The target is a DUF4269 domain-containing protein from the Terrabacteria group.

Target sequence: MTAFDDWKDLSYLKNGSPVQREVHALLKDLKLMNALADWDPVLAGTVPLGLQVPGSDLDILCEVHDFGAFRDAVERCFGGAADYRCSSREVNGKPRIVARFTAGKWPVEIFGQPVPVRRQNGYIHMVVEARILGILGEGFRDRVRLLKADGIKTEPAFAQLLALEGDPYISLLQLERLDEPALEALCRKVWPKSGSA

Starting minibinder: SLEEFDAAMGRELNRLINRIKAIIRRNGFDSSEFEAILYKIAVYGGGGVPDEARRAKSVEFAAQLRELLARLQEAEAA

Co-folded model of the target and the binder:
């Protein structure tokens, strides 16, 4: 059972690690979530999970149906930011619009699709990864961080450490369907509670 | 350019998909392998994958579709 269910409420960052507190202050100073209020913004990626490495992005997911309106709003708010760019395209028949800029030391990426944020790949990856971290704890988190320090991306790192078959970006999505006992059983197959009764 | 690669790959994947659809439909062939590849292609179109990995995977998807198409063409000719 997940104990954390509202990724839109950023108060967990304020009460978190030094990096999470830094990101909270930055997002507040930029008024970034307020600027995106019409598009259901959610901070996703590695900072919410405490898995960031040097050079990690801030990833914001949005539900966007009108790309023109979104582009105009984001340009109005952030068009003067360092390295600002915004582009849209289709990938495998699925449209997306992506705005990027730099804020302080942080690359920012705002990713929009005409899909509810809770059904976007980035959101589902984050939720599944959070559930796994909750089951396996800090030791597992440290192992993920070691792989990421070697340049392995988050989803491949999780898949490797859990011995998941197939494509990591797909196999992690598929874990969403597992209830908590089933997900824990999968995790404990590779990471048993050795030394505990 | 990366944009040119994505556009060309998109055209190639669509071409292969349409040809495979047509062969399966007119022959009543099993579609489960095709549908599994389409599912993976759809996941990669939905984001959450670094661009470099996504482009590499698109090459793999095209190869899988070409192999499938060849097998279906052989089965149709038999």

All structures and changes in binding described here are computed predictions, and none has been measured experimentally.

The first design combines three substitutions in the binder, I41Y, G46A and R54G, and computed binding goes down sharply. In the starting binder, I41 in helix 2 rests against target N92 and forms a backbone hydrogen bond with it, while G46 grazes target K94, R96, F111, Q113 and N121. Binder R54, in helix 3, lies against target V91, near the like charges of target R89 and R96. The variant cannot be placed reliably on the target, and no single substitution can be blamed. The starting sequence remains the working design.

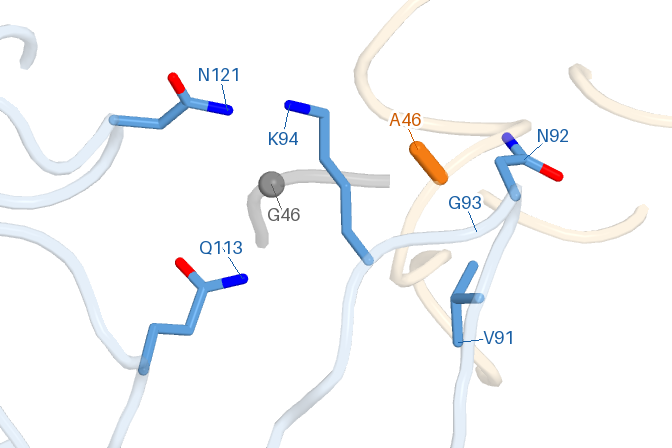
G46A overlaid on the earlier pose near target K94, Q113 and N121, with the old side chain gray, the new one orange and target residues blue. Each close-up shows one of several predicted models, with close polar atoms joined by dashes; only those that persist from model to model count as bonds in the text.

G46P on its own is predicted to weaken binding greatly. The glycine makes only glancing contact from helix 2, yet with proline there no dependable complex emerges. Proline restricts the backbone and lacks an amide hydrogen, so it may distort this end of the helix.

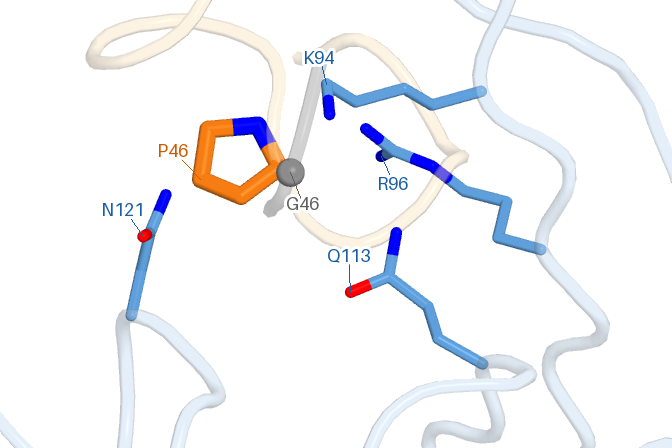
G46P laid onto the earlier pose, with target K94, R96, Q113 and N121.

With Y44I, also in helix 2, the modelled interaction gets much weaker. Binder Y44 hydrogen-bonds to target D167 and lies against target D167, Y169 and I170. Isoleucine is hydrophobic but offers neither the flat ring nor the hydroxyl, which may be why the variant's placement is uncertain.

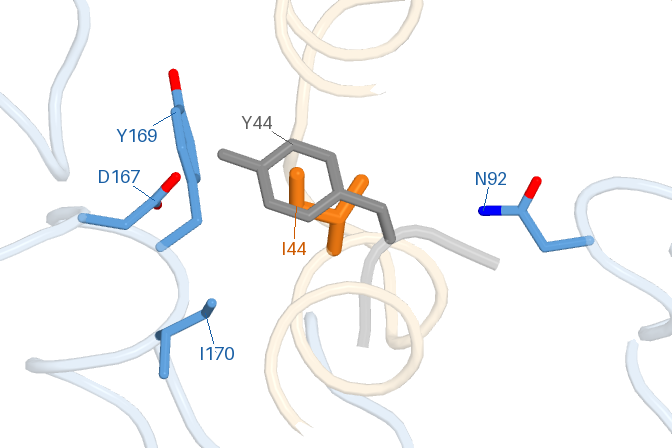
Y44I superimposed on the earlier pose beside target D167, Y169 and I170.

The next design carries E35D, F61W and Q73E, which together are predicted to strengthen binding. None of the original residues touches the target consistently, nor do the binder's new D35 in helix 2 and E73 in helix 3. Binder W61, in helix 3, just reaches target N92. So slight a contact does not explain the gain, and the substitutions are not tested separately. All three enter the working design.

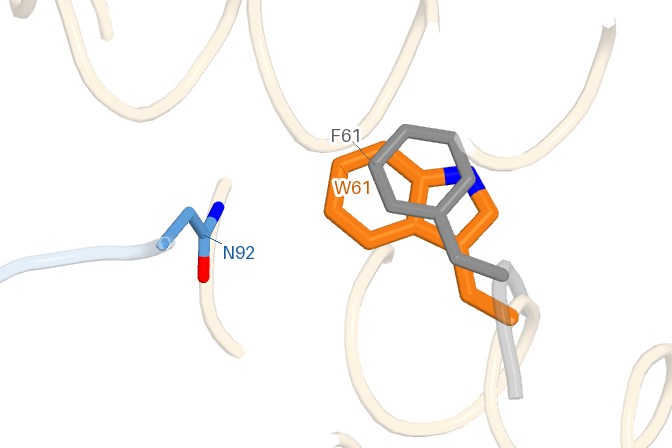
F61W shown with target N92.

G10A adds a methyl group in helix 1, and computed binding falls steeply. Binder G10 has no lasting contact with the target and the variant has no reliable placement, so the contacts leave this unexplained. Crowding within the binder is one possibility.

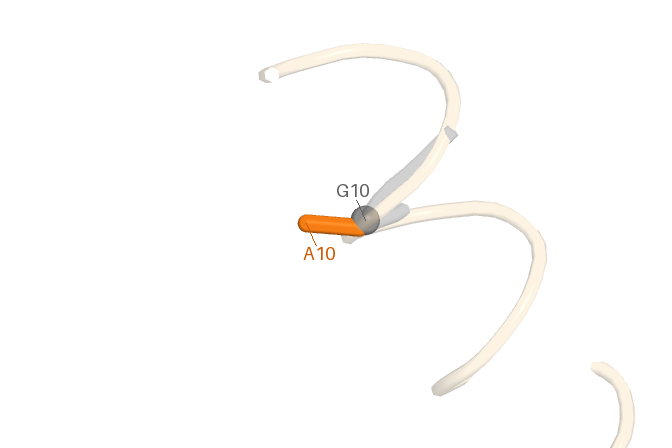
G10A on the earlier pose, with no target residue close enough to be drawn.

V43I, in helix 2, leaves predicted binding essentially unchanged. Binder V43 makes a backbone hydrogen bond to target N121 and leans on target I170. Isoleucine keeps both contacts and also reaches target L173. This hydrophobic patch seems to accept the extra carbon without rewarding it, and the working design keeps valine.

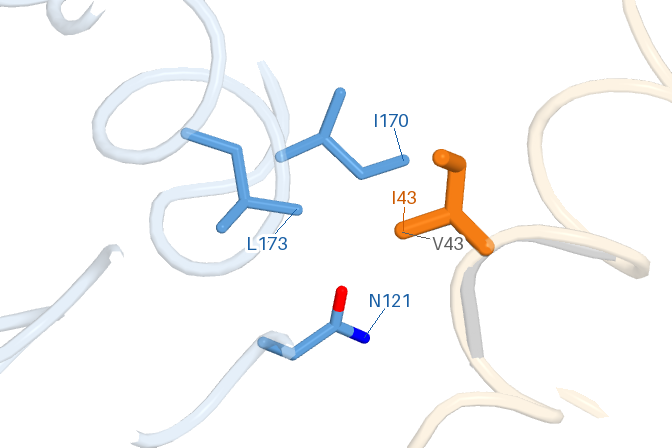
V43I beside target N121, I170 and L173.

At the same position, V43E makes the modelled interaction far weaker. No trustworthy bound arrangement remains to inspect. Since valine and isoleucine both suit the site, the likely cost is that of pressing a carboxylate, which prefers water, against the nonpolar side chains of target I170 and L173.

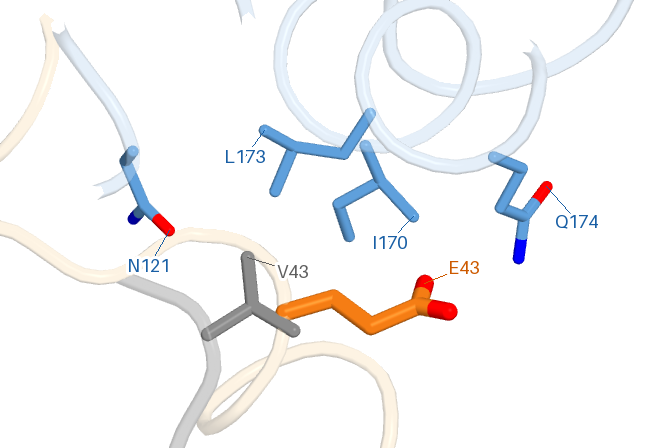
V43E overlaid on the earlier pose, with target N121, I170, L173 and Q174.

Computed binding drops a long way with Y44H, and the binder's position becomes uncertain. Histidine retains an aromatic ring, but it is shorter and more polar than tyrosine. It probably cannot both reach target D167 and cover target Y169 and I170. Taken with Y44I, this suggests that neither aromaticity nor hydrophobicity alone is enough.

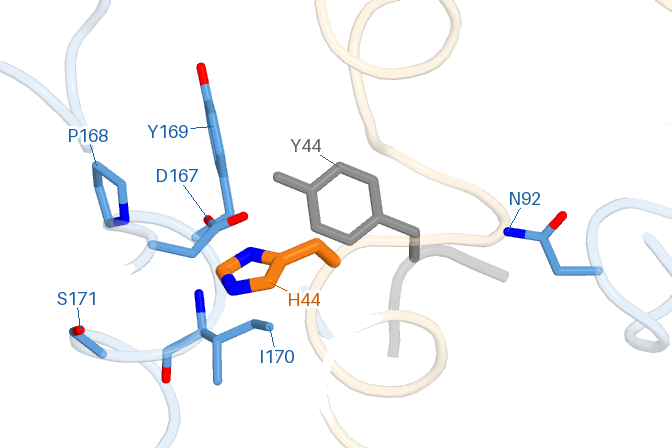
Y44H on the earlier pose among target N92, D167, Y169 and I170.

Y44E, G47Y and D51T together are predicted to weaken binding severely. They alter three parts of the binder's interface: the tyrosine that meets target D167, a loop glycine whose backbone hydrogen-bonds to target N121, and a helix 3 aspartate that forms a salt bridge with target R89. The complex is no longer well defined, and this design alone cannot apportion the loss.

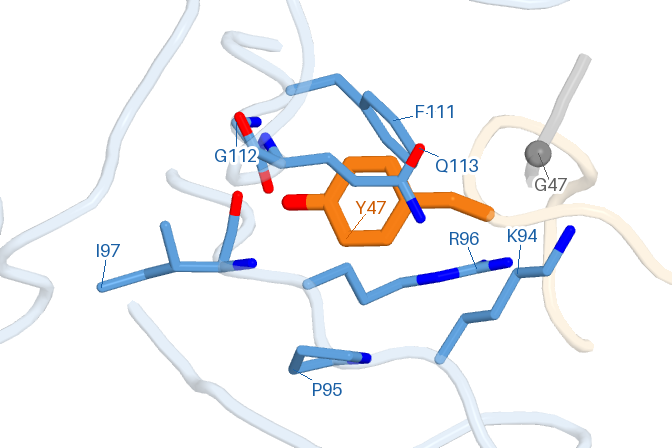
G47Y laid onto the earlier pose near target K94, R96, F111 and Q113.

When D51T is made alone, the modelled interaction gets much weaker. Threonine has no charge to pair with target R89, and the variant lacks a dependable placement. Losing the salt bridge is a plausible cause, although aspartate may also stabilize the beginning of helix 3.

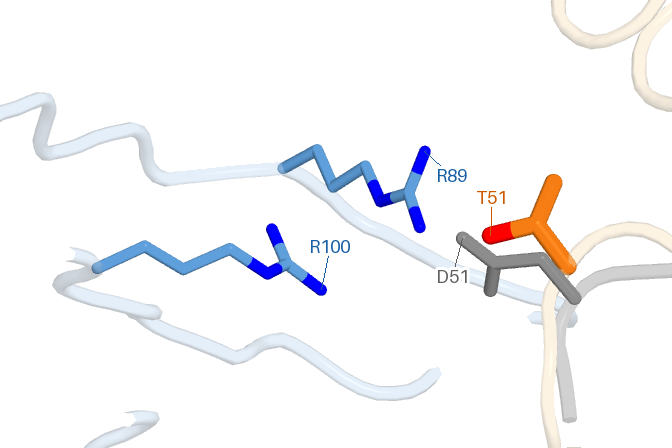
D51T superimposed on the earlier pose, with target R89 and R100.

A design with G46P, P50R and R54Q sends computed binding far down. Binder P50, in the loop, normally sits against target K153 and Y169, where arginine would bring a positive charge toward the lysine. Replacing binder R54 should ease repulsion from target R89 and R96, but no benefit can be seen in this poorly defined complex. G46P already causes a large loss alone, so the other two substitutions cannot be judged.

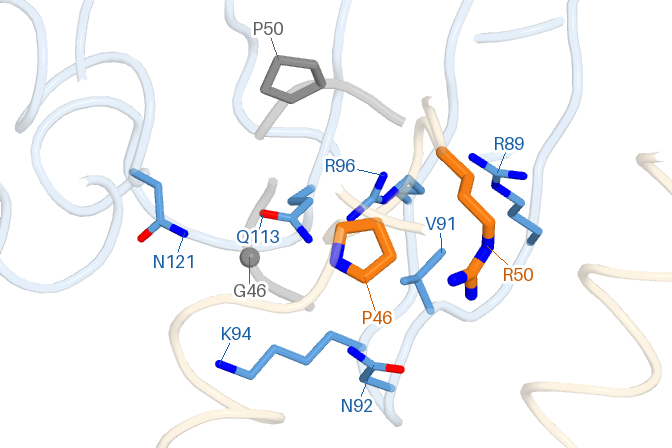
G46P and P50R on the earlier pose, with target residues including R89, K94, R96 and N121.

V49K, in the loop, is predicted to weaken binding substantially. Binder V49 presents a compact nonpolar surface to the ring of target Y169. A long, charged lysine may fit that ring poorly and be repelled by nearby target arginines, though the variant's placement is too uncertain to confirm either idea.

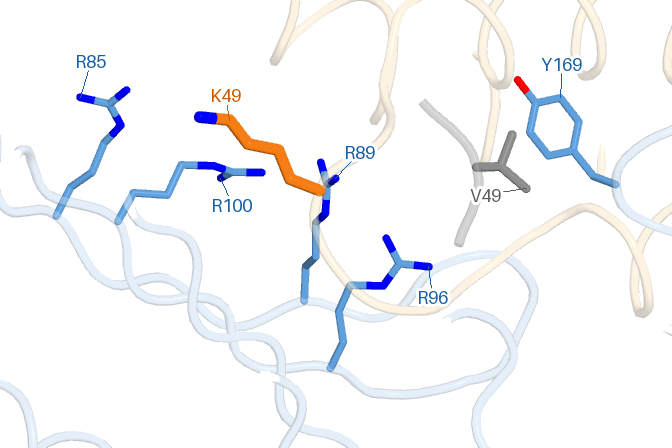
V49K overlaid on the earlier pose near target R85, R89, R96, R100 and Y169.

With Y44E alone, computed binding goes down heavily, leaving no reliable complex. Glutamate removes the ring that covers target Y169 and I170, and would put a negative charge near target D167 in place of a hydrogen-bond donor. As with isoleucine and histidine, the loss suggests that the site needs tyrosine's combination of ring and hydroxyl.

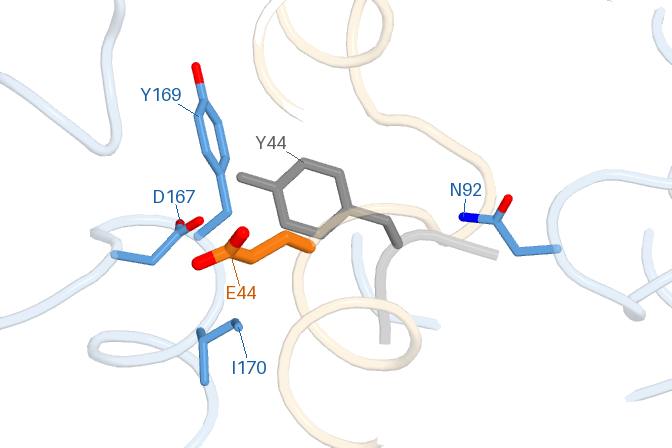
Y44E laid onto the earlier pose beside target D167, Y169 and I170.

A53D, in helix 3, makes the modelled interaction stronger. Alanine only brushes target Y169, whereas aspartate forms a hydrogen bond with it, a natural pairing for a carboxylate and a tyrosine. Elsewhere, binder V43 gains contact with target Y169, and binder G47 forms a hydrogen bond with target G122 through both backbones. The aspartate may help seat this whole region, and it joins the working design.

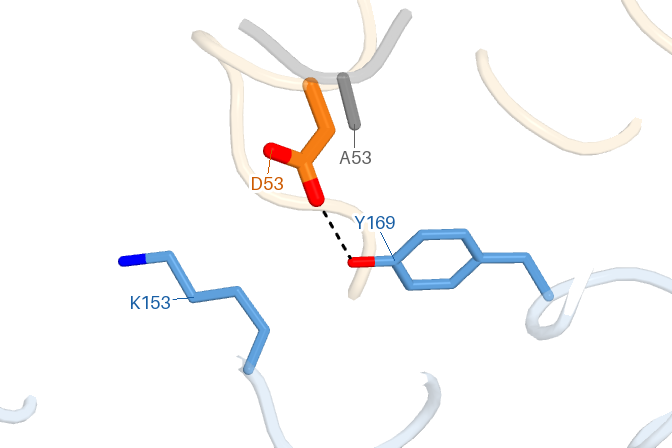
A53D with target K153 and Y169.

Farther along helix 3 comes S58E, and computed binding goes up. Serine has no persistent target contact, while the longer, charged glutamate forms a salt bridge with target R89. Binder E3 also gains a salt bridge with target R85, and binder D6 a backbone hydrogen bond with target R89. In exchange, the contacts just gained by binder V43 and G47 disappear, and binder D51 approaches the like charge of target E109. Better pairing with the arginines appears to outweigh these costs, and S58E is carried forward.

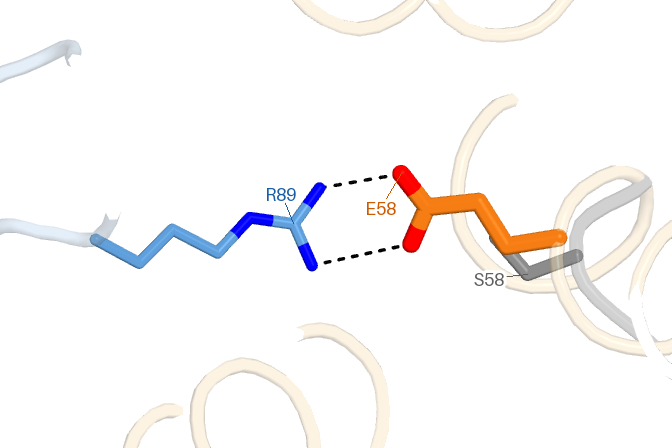
S58E shown with target R89.

Combining G46D, G47H and D53E leaves the modelled interaction about as strong as before. Both glycines touch the target only lightly in the working design. Now binder D46 hydrogen-bonds to target Q113 and N121, while binder H47 hydrogen-bonds to target D59, E109 and the G122 backbone and lies against target L61 and F111. Binder E53 keeps the bond to target Y169 and also rests on it. Binder V43 regains contact with that tyrosine but loses its backbone bond to target N121. This loss, and the cost of stripping water from polar groups, may offset the new contacts. None of these substitutions is kept.

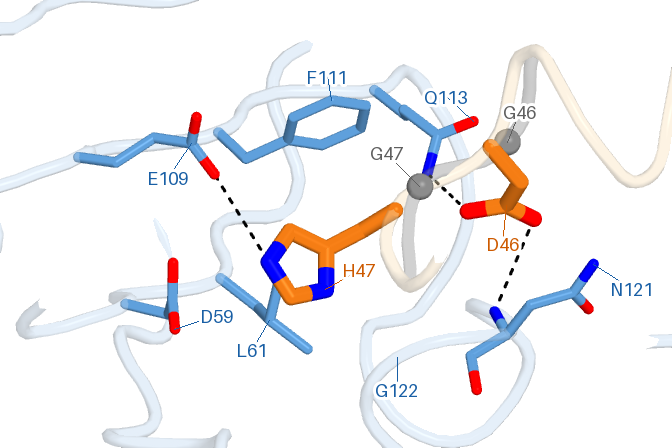
G47H and G46D among target D59, L61, E109, F111, Q113, N121 and G122.

The best design overall carries E35D, A53D, S58E, F61W and Q73E. It is predicted to bind much more strongly than the starting minibinder, through a confidently modelled interface.

Final sequence: SLEEFDAAMGRELNRLINRIKAIIRRNGFDSSEFDAILYKIAVYGGGGVPDEDRRAKEVEWAAQLRELLARLEEAEAA

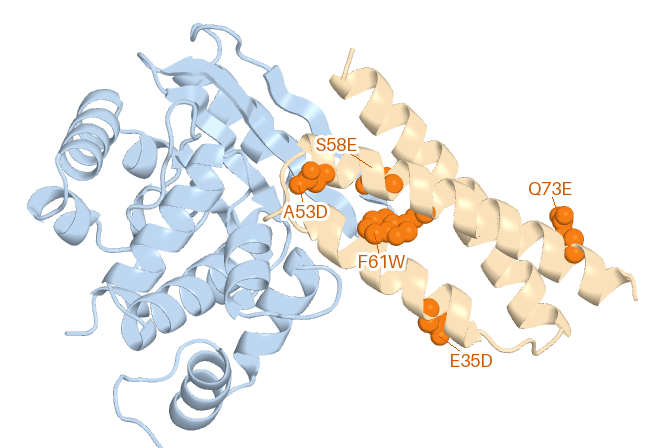
The whole final complex, with the target pale blue, the binder pale orange and side chains that differ from the start as orange spheres.

The predictions favor a binder that covers target Y169, I170 and L173 with nonpolar groups. Binder position 43 suits valine or isoleucine, with its backbone bonded to target N121. Position 44 favors tyrosine, which also reaches target D167, over every replacement tried. Binder V49 and P50 extend the contact with target Y169, and an aspartate at binder position 53 adds a hydrogen bond to it.

Around this patch, the predictions favor acidic side chains facing the target's basic ones. Binder D51 and E58, which end up paired with target R100 and R89 respectively, are each supported by a single substitution. Binder E3 and E52 pair with target R85 and K153, and helix 1 also contacts target E90 to N92, though these contacts are not tested directly.

The changes to avoid, by the same predictions, are glutamate at binder position 43, lysine at 49, proline at 46, alanine at 10, threonine at 51 and loss of the tyrosine at 44. Larger polar residues can be accommodated at binder positions 46 and 47, at least in one combination, but more contacts do not necessarily bring stronger computed binding.